A binder for the DUF2844 domain-containing protein of Burkholderia pyrrocinia has to satisfy a chemically mixed surface. Nonpolar strand residues lie beside a loop rich in glycine and proline, with histidines and positively charged arginines around them. Structures and outcomes here are all computed, so every verdict on binding is a prediction.

Target sequence: MRISYLCRAAIIAVLAHASASHAHLGGNVSSVNTDQSVLRATRMTESAQRYTIHQMTLPRGTLVREYVSPAGVVFGVSWHGPVMPNLKQILGSYSTEAGNGAKAFREKYPGLGPVLVANSNLSMVTAGHMGGYVGHAFLRQSMPAGVTGRDIK

Starting binder, a 94-residue minibinder: MSAILEAILGAFDFMIRIFEMKLKESKDDPEKAKKLRKMLKPLKKIRDLFEEEYESEDSDSGDDFEDQDDEIIPFFSGFFRSLWGIYRAIFFKQ

Here is the predicted structure of the unmutated complex.
């Protein structure tokens, strides 16, 4: 109860700065504009009943889709195309957790094939090799009611 | 156990998408297109079976989810490795 408003504001401001500069998954809808600029993408918006999709086309043809809840949170991202997108950019602050999960998966299950990361909040599936990459990542705790990982494609 | 099944379903969906993209690119090569269709059919069937299991969520098996993960993931890792090997034989032996 001694947690002062100033201490909480300072911690939030620091996390918000990190999120605003690099985080996209888990950020607010304004981080879509940052990702579009950094990825040099053209952008199209689609509305669905439970979320909005911002589809970005990267210069070499890879599509990146960012899924925004009615609360304004980017709860999911997906990609598919001939070139691997900058996952550090689109996963933001979750990129370290996703990378660690992927490393652990490959260490336990070596070889070719999809990589699966399934934690309590973050989920990621990524597949492909040169010539075709697909995948998605999402935050279970931020998904709108009735939305599943299979909607994020 | 829905997190692992959901991830496996995602992996099936993405492998199917890769093959469908390659099928579109192979319209001028009927032999490759035929091989891709032959791979796509059973892949979609297996995905549909897992989709049914995921949606049923027969919750009574919940006491051993960790054991299912240890058996299911190695099986699918081996399955996808084999599938990827066939894909490479179709597209990279040329």
């Amino acid at each position: 109860m001694r947690i002062s408003y100033l201490c909480r504001a300072a911690i939030i401001a620091v996390l918000a700065h990190a999120s605003a500069s690099h985080a996209h998954l888990g950020g607010n809808v304004s981080s879509v504009n940052t990702d579009q600029s950094v990825l040099r993408a053209t952008r199209m918006t689609e509305s669905a009943q439970r979320y909005t999709i911002h589809q970005m086309t990267l210069p070499r043809g890879t599509l990146v889709r960012e899924y925004v809840s009615p609360a304004g949170v980017v709860f999911g991202v997906s990609w598919h195309g001939p070139v691997m997108p900058n996952l550090k950019q689109i996963l933001g602050s979750y990129s370290t957790e996703a990378g660690n999960g992927a490393k652990a998966f490959r260490e336990k299950y070596p070889g070719l094939g999809p990589v699966l990361v399934a934690n309590s909040n973050l989920s990621m599936v990524t597949a492909g090799h040169m010539g075709g990459y697909v995948g998605h990542a999402f935050l279970r705790q931020s998904m709108p009611a009735g939305v599943t990982g299979r909607d994020i494609k | 156990m829905s997190a692992i099944l959901e991830a496996i379903l995602g992996a099936f969906d993405f492998m199917i998408r890769i093959f469908e993209m390659k099928l579109k690119e192979s319209k001028d090569d009927p032999e490759k297109a035929k091989k891709l269709r032959k791979m796509l059919k059973p892949l979609k069937k297996i995905r549909d079976l897992f989709e049914e299991e995921y949606e049923s969520e027969d919750s009574d098996s919940g006491d051993d989810f960790e054991d299912q993960d240890d058996e299911i993931i190695p099986f699918f890792s081996g399955f996808f490795r084999s599938l990827w090997g066939i894909y490479r034989a179709i597209f990279f032996k040329q």

The binder lays its first and third helices against the site, while its second approaches target Arg150. Mutations are always in the binder, and each variant is compared with the parent, the best design up to that point. Residues numbered above 100 belong to the target, and lower-numbered ones are the binder's unless marked otherwise.

Phe14→Thr, in the first helix, comes out far ahead in the prediction. The phenyl ring lies against target Val125, Val134, Gly135 and His136, whereas threonine keeps the valines and touches Ala127. Ala11 and Met21 also gain contacts, suggesting that a smaller side chain lets the helix settle against the strands. This variant becomes the parent.

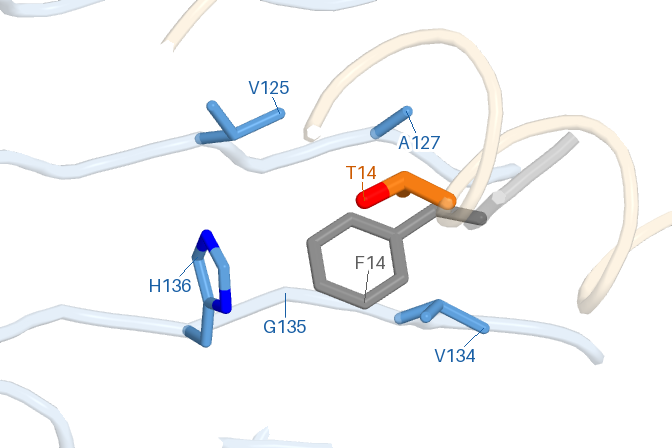
Phe14→Thr beside target Val125, Ala127, Val134 and His136, with the old side chain gray, the new one orange and target residues blue. Throughout, dashed lines are the polar contacts of just the one model drawn; a bond that most other predictions lack is treated as absent in the text.

Arg17→Thr with Ile73→Tyr is inferior by the score. Thr17 still touches Val134 but gives up arginine's hydrogen bond and packing with target His80. In the third helix, Tyr73 adds Phe105 and Leu116 to the existing Tyr109 contact. Either mutation could be responsible, and neither is kept.

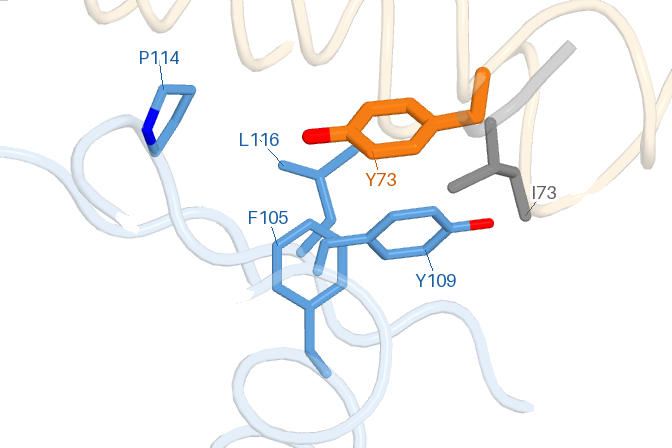
Ile73→Tyr near target Phe105, Tyr109, Pro114 and Leu116.

Ala3→Pro with Ile73→Phe gives a better predicted binder. Near the start of the first helix, where proline is easily accommodated, Pro3 rests on Ala118 and Arg140, which alanine only grazes. Phe73 extends from Tyr109 to Phe105 and Leu116, a nonpolar cluster suited to an aromatic ring. The two share the credit and enter the parent.

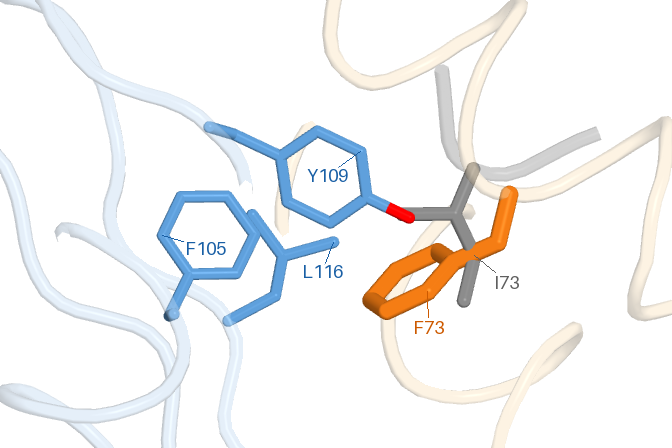
Ile73→Phe among target Phe105, Tyr109 and Leu116.

Trp84→Phe, in the third helix, falls far behind in the prediction. Tryptophan spans from Leu112 and Gly113 in the target loop to Gly128 and His129 on a strand, while phenylalanine reaches only the loop. Aromatic character alone appears insufficient, and tryptophan stays.

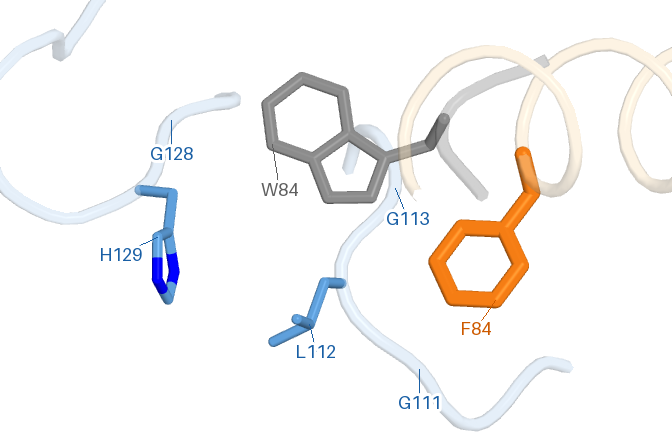
Trp84→Phe with target Leu112, Gly113, Gly128 and His129.

Arg47→Tyr, Phe80→Ile and Arg88→Met together make a much poorer predicted binder. Tyr47 removes a positive charge from beside Arg150 but hardly touches it, Ile80 remains on Pro114, and Met88 moves from Leu112 to His129. Arg150 loses its salt bridge with Asp13 and gains one with Glu55. The cost cannot be assigned to one mutation, and all are dropped.

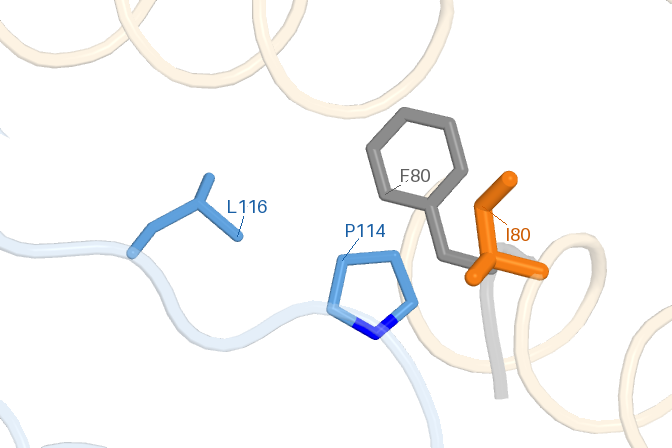
Phe80→Ile next to target Pro114 and Leu116.

Arg88→Asn leaves the score about level. The shorter side chain barely reaches Leu112, so arginine's packing there seems to contribute little. The parent is unchanged.

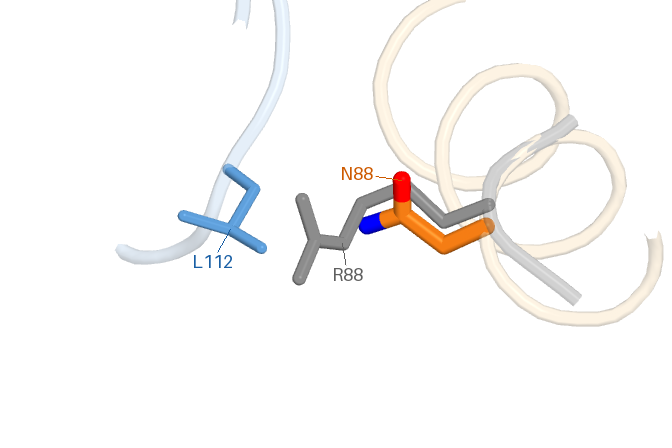
Arg88→Asn beside target Leu112.

Arg81→Lys comes out roughly even in the prediction. Lysine preserves the third helix's hydrogen bond to the Pro110 backbone and loses only the packing on Gly111. Either donor apparently serves, and arginine remains.

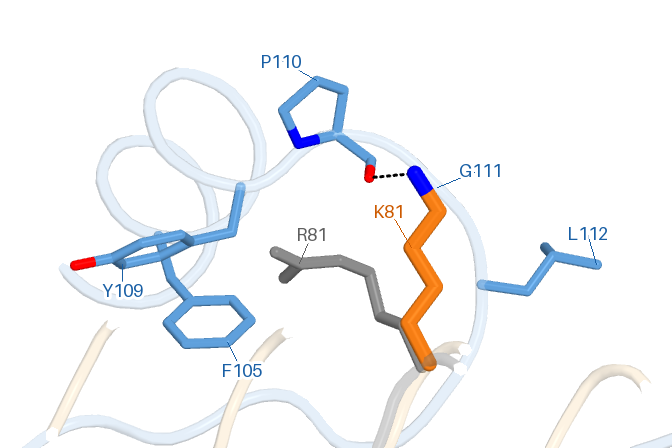
Arg81→Lys near target Tyr109, Pro110, Gly111 and Leu112.

Arg17→Lys is comparable to the parent by the score. Lysine still lies against target His80 and Val134, but lacks both the hydrogen bond to the histidine and the close approach to positively charged target Arg65. That bond looks dispensable, though the swap is not adopted.

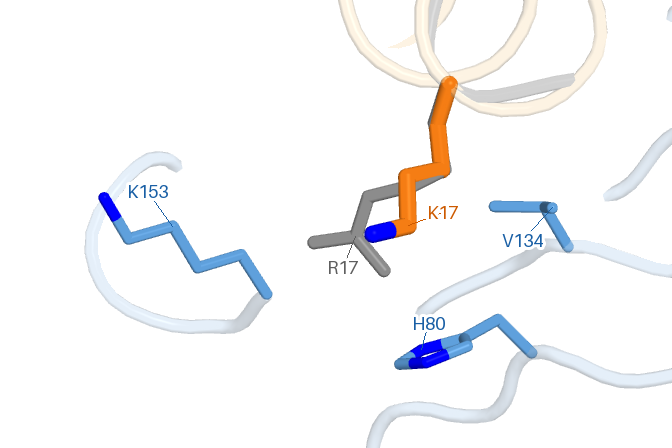
Arg17→Lys with target His80, Val134 and Lys153.

Arg17→Glu is far inferior by the score. Glutamate retains the hydrogen bond to target His80 and the packing there and on Val134, although Met21 slips off Val134. These contacts do not explain so large a drop. Given the lysine result, the reversal of charge may be the cause, and Arg17 stays.

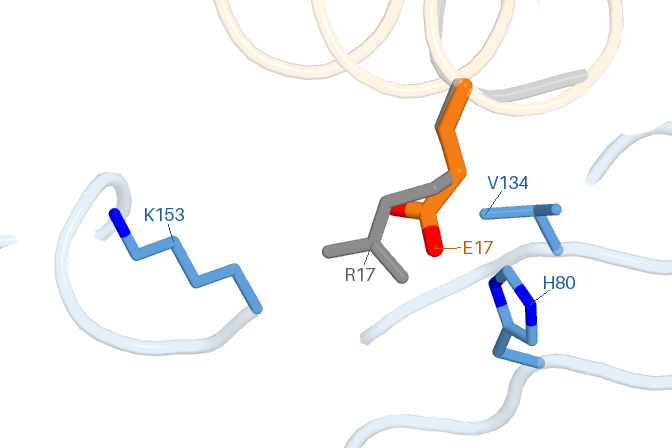
Arg17→Glu with target His80, Val134 and Lys153.

Trp84→Lys yields a much poorer predicted binder. Lysine finds no stable partner and the binder shifts, with Lys22 now bonding to His129 and Phe73 leaving Phe105. A flexible, charged chain seems unable to replace the broad ring that helps hold the pose, and it is rejected.

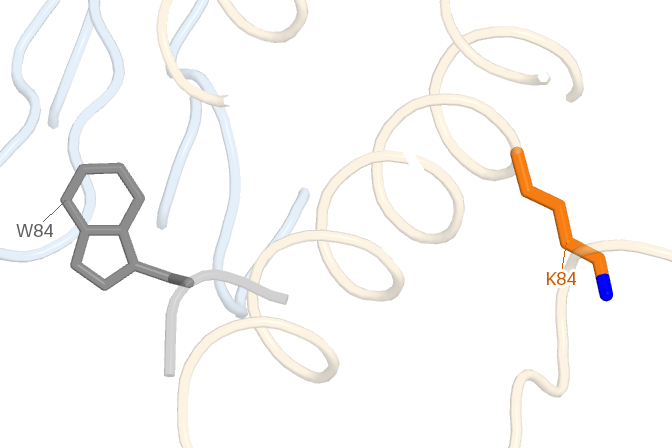
Trp84→Lys, with the old binder laid onto the new pose and no target residue close enough to draw.

Trp84→Ser ends up far behind in the prediction. Serine touches Leu112 and hydrogen-bonds to its backbone, but leaves Gly113, Gly128 and His129. Phe73 and Pro74 lose contacts further along the helix as well. A local polar bond evidently cannot make up for the lost coverage, so the parent stands.

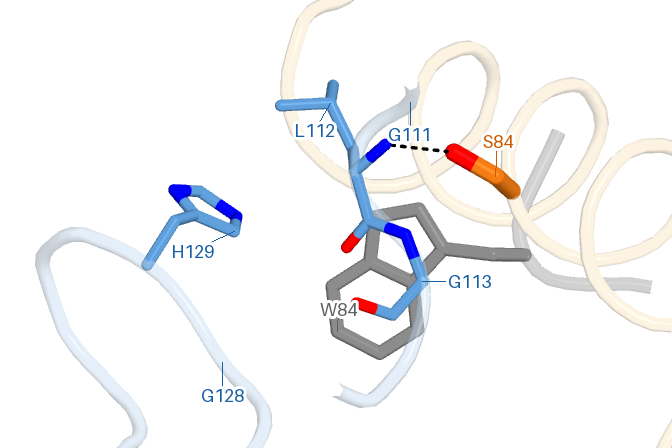
Trp84→Ser near target Leu112, Gly113, Gly128 and His129.

Met21→Tyr with Ser77→Val is about as good a predicted binder as the parent. In the first helix, methionine sits on target Gly81 and Val134, while tyrosine only brushes nearby residues. In the third, Val77 adds Phe105 to serine's contact with Tyr109. A loss and a gain may cancel, and the pair is set aside.

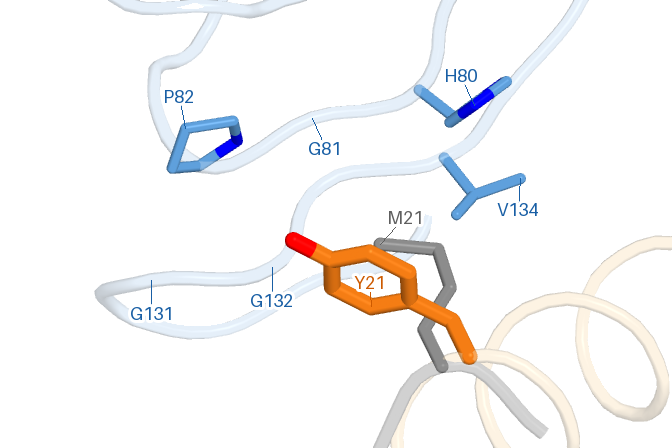
Met21→Tyr near target His80, Gly81, Pro82 and Val134.

Pro74→Gln, Trp84→Thr and Phe92→Arg together come out behind in the prediction. Gln74 stays on Tyr109, and Thr84 keeps the loop but exchanges Gly128 and His129 for Met130. His129 also loses its packing with Phe92, in the binder's tail, and its hydrogen bond with Tyr87. Uncovering this histidine is a plausible cause, and nothing is carried forward.

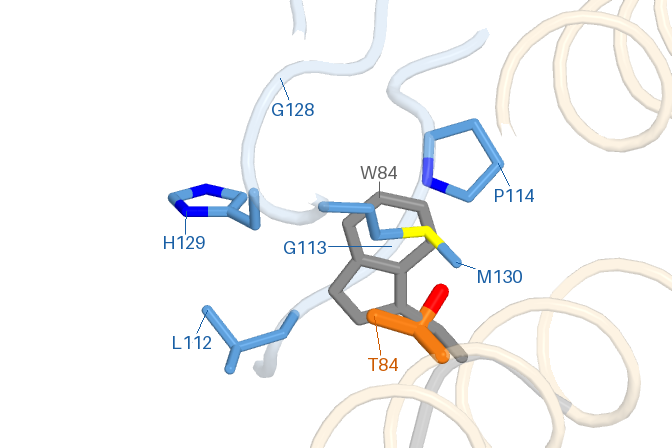
Trp84→Thr with target Leu112, Gly113, Gly128, His129 and Met130.

The combination of Arg17→Met, Arg47→Glu and Tyr87→Ser is greatly inferior by the score. Glu47 turns a repulsion with Arg150 into a salt bridge, but Met17 keeps its packing without the bond to target His80, and Ser87 abandons His129. Any benefit from the new ion pair appears to be outweighed, and the set is discarded.

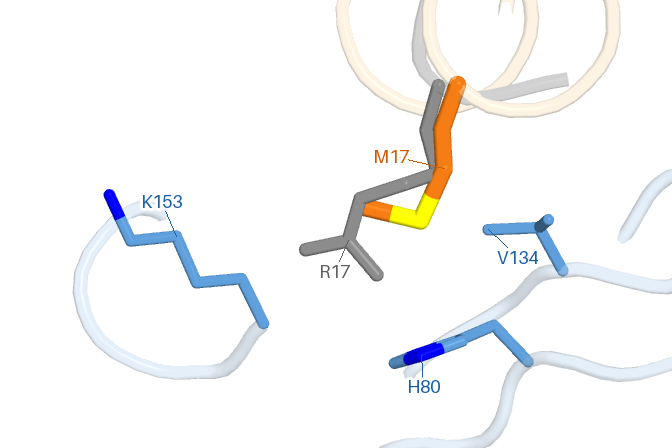
Arg17→Met with target His80, Val134 and Lys153.

Pro3→Arg with Ala11→Glu is a far poorer predicted binder. The variant has no reliable pose, so its contacts cannot be read. Judging from the parent, arginine would face Arg140 and glutamate would crowd a charge against Leu116. Either could be harmful, and neither is retained.

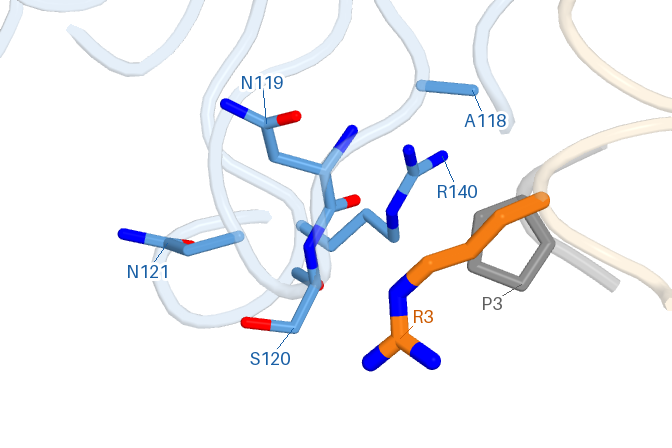
Pro3→Arg near target Ala118, Asn119 and Arg140, with the variant laid onto the earlier design's pose.

Ser77→Val, Arg81→Asn and Gly85→Asn, all in the third helix, come out ahead in the prediction. Val77 again meets both Phe105 and Tyr109. Asn81 hydrogen-bonds to the backbone of Gly113 as well as Pro110, and Trp84 gains a bond to the Leu112 backbone. Position 85 makes no lasting contact before or after. A closer polar fit to the loop may explain the gain, though no mutation is isolated, and all three join the parent.

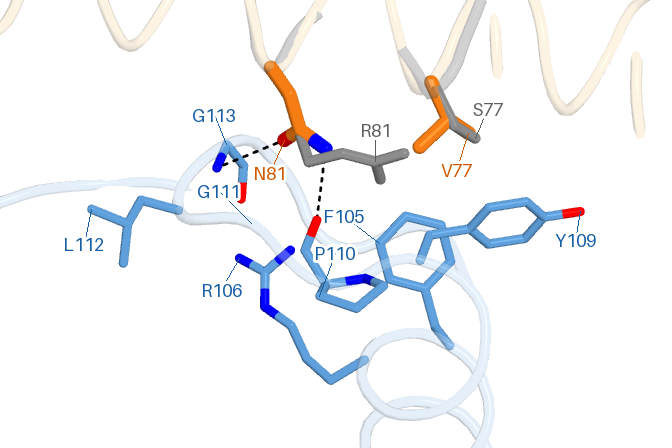
Arg81→Asn and Ser77→Val along target Phe105, Tyr109, Pro110 and Gly113.

Glu51→Asp, Pro74→Met and Trp84→Ile are together inferior by the score. Asp51 preserves the second helix's salt bridge to Arg150, but Met74 scarcely meets Tyr109 and Ile84 packs only on Leu112. The earlier single mutations make the missing tryptophan the likeliest cause, and the parent is kept.

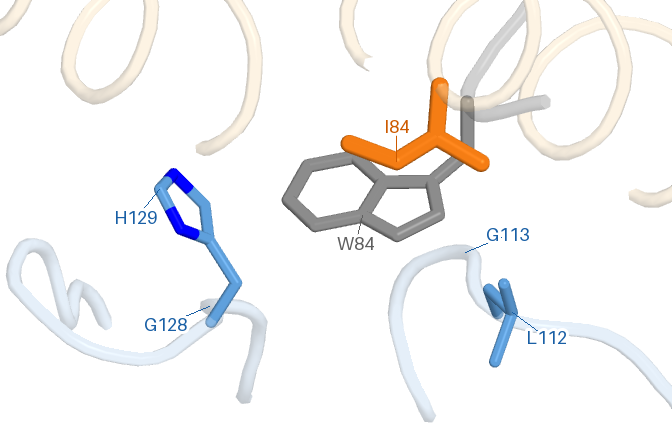
Trp84→Ile with target Leu112, Gly113, Gly128 and His129.

Pro3→Ile with Phe73→Leu roughly ties in the prediction. Ile3 takes over the packing on Ala118 and Arg140, while Leu73 holds Tyr109 but releases Phe105 and Leu116. These positions may tolerate other nonpolar residues, unless opposing effects cancel. The pair is not adopted.

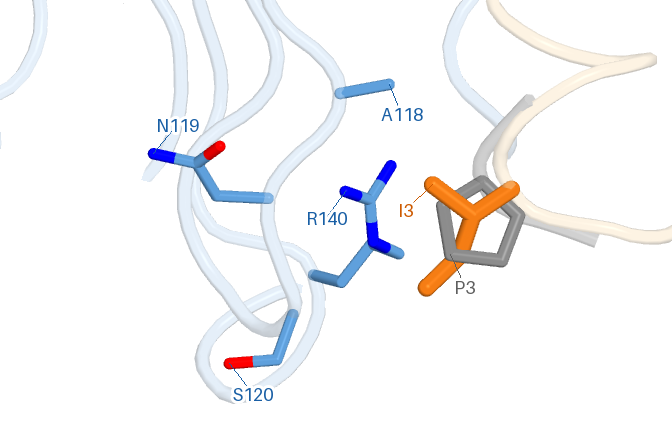
Pro3→Ile near target Ala118, Asn119, Ser120 and Arg140.

The best design overall carries Ala3→Pro, Phe14→Thr, Ile73→Phe, Ser77→Val, Arg81→Asn and Gly85→Asn. It is a far better predicted binder than the start, with a confidently modelled interface.

Final sequence: MSPILEAILGAFDTMIRIFEMKLKESKDDPEKAKKLRKMLKPLKKIRDLFEEEYESEDSDSGDDFEDQDDEIFPFFVGFFNSLWNIYRAIFFKQ

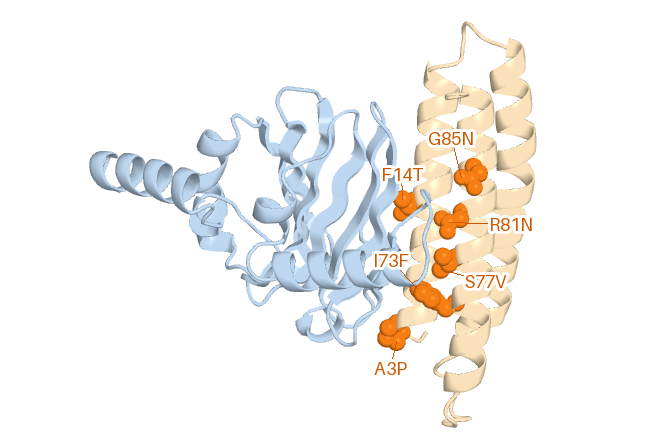
The whole final complex, with the target pale blue, the binder pale orange and side chains that differ from the start as orange spheres.

On this target, the predictions most clearly favor small threonine over phenylalanine at binder position 14, against Val125 and Val134, and tryptophan at 84, spanning from the Leu112 loop to His129. At 17 they favor a long, positive side chain lying on target His80 and Val134. Support from combined mutations extends to nonpolar residues at 73 and 77 against Phe105 and Tyr109, a nonpolar residue at 3, and a hydrogen-bond donor at 81 for the loop backbone. Tyr87 and Phe92 cover His129, while Glu6 pairs with Arg140 and Asp13 and Glu51 pair with Arg150, though none is tested alone. The predictions argue against shrinking position 84 or putting glutamate at 17 and, less certainly, against uncovering His129 or adding charges at 3 and 11.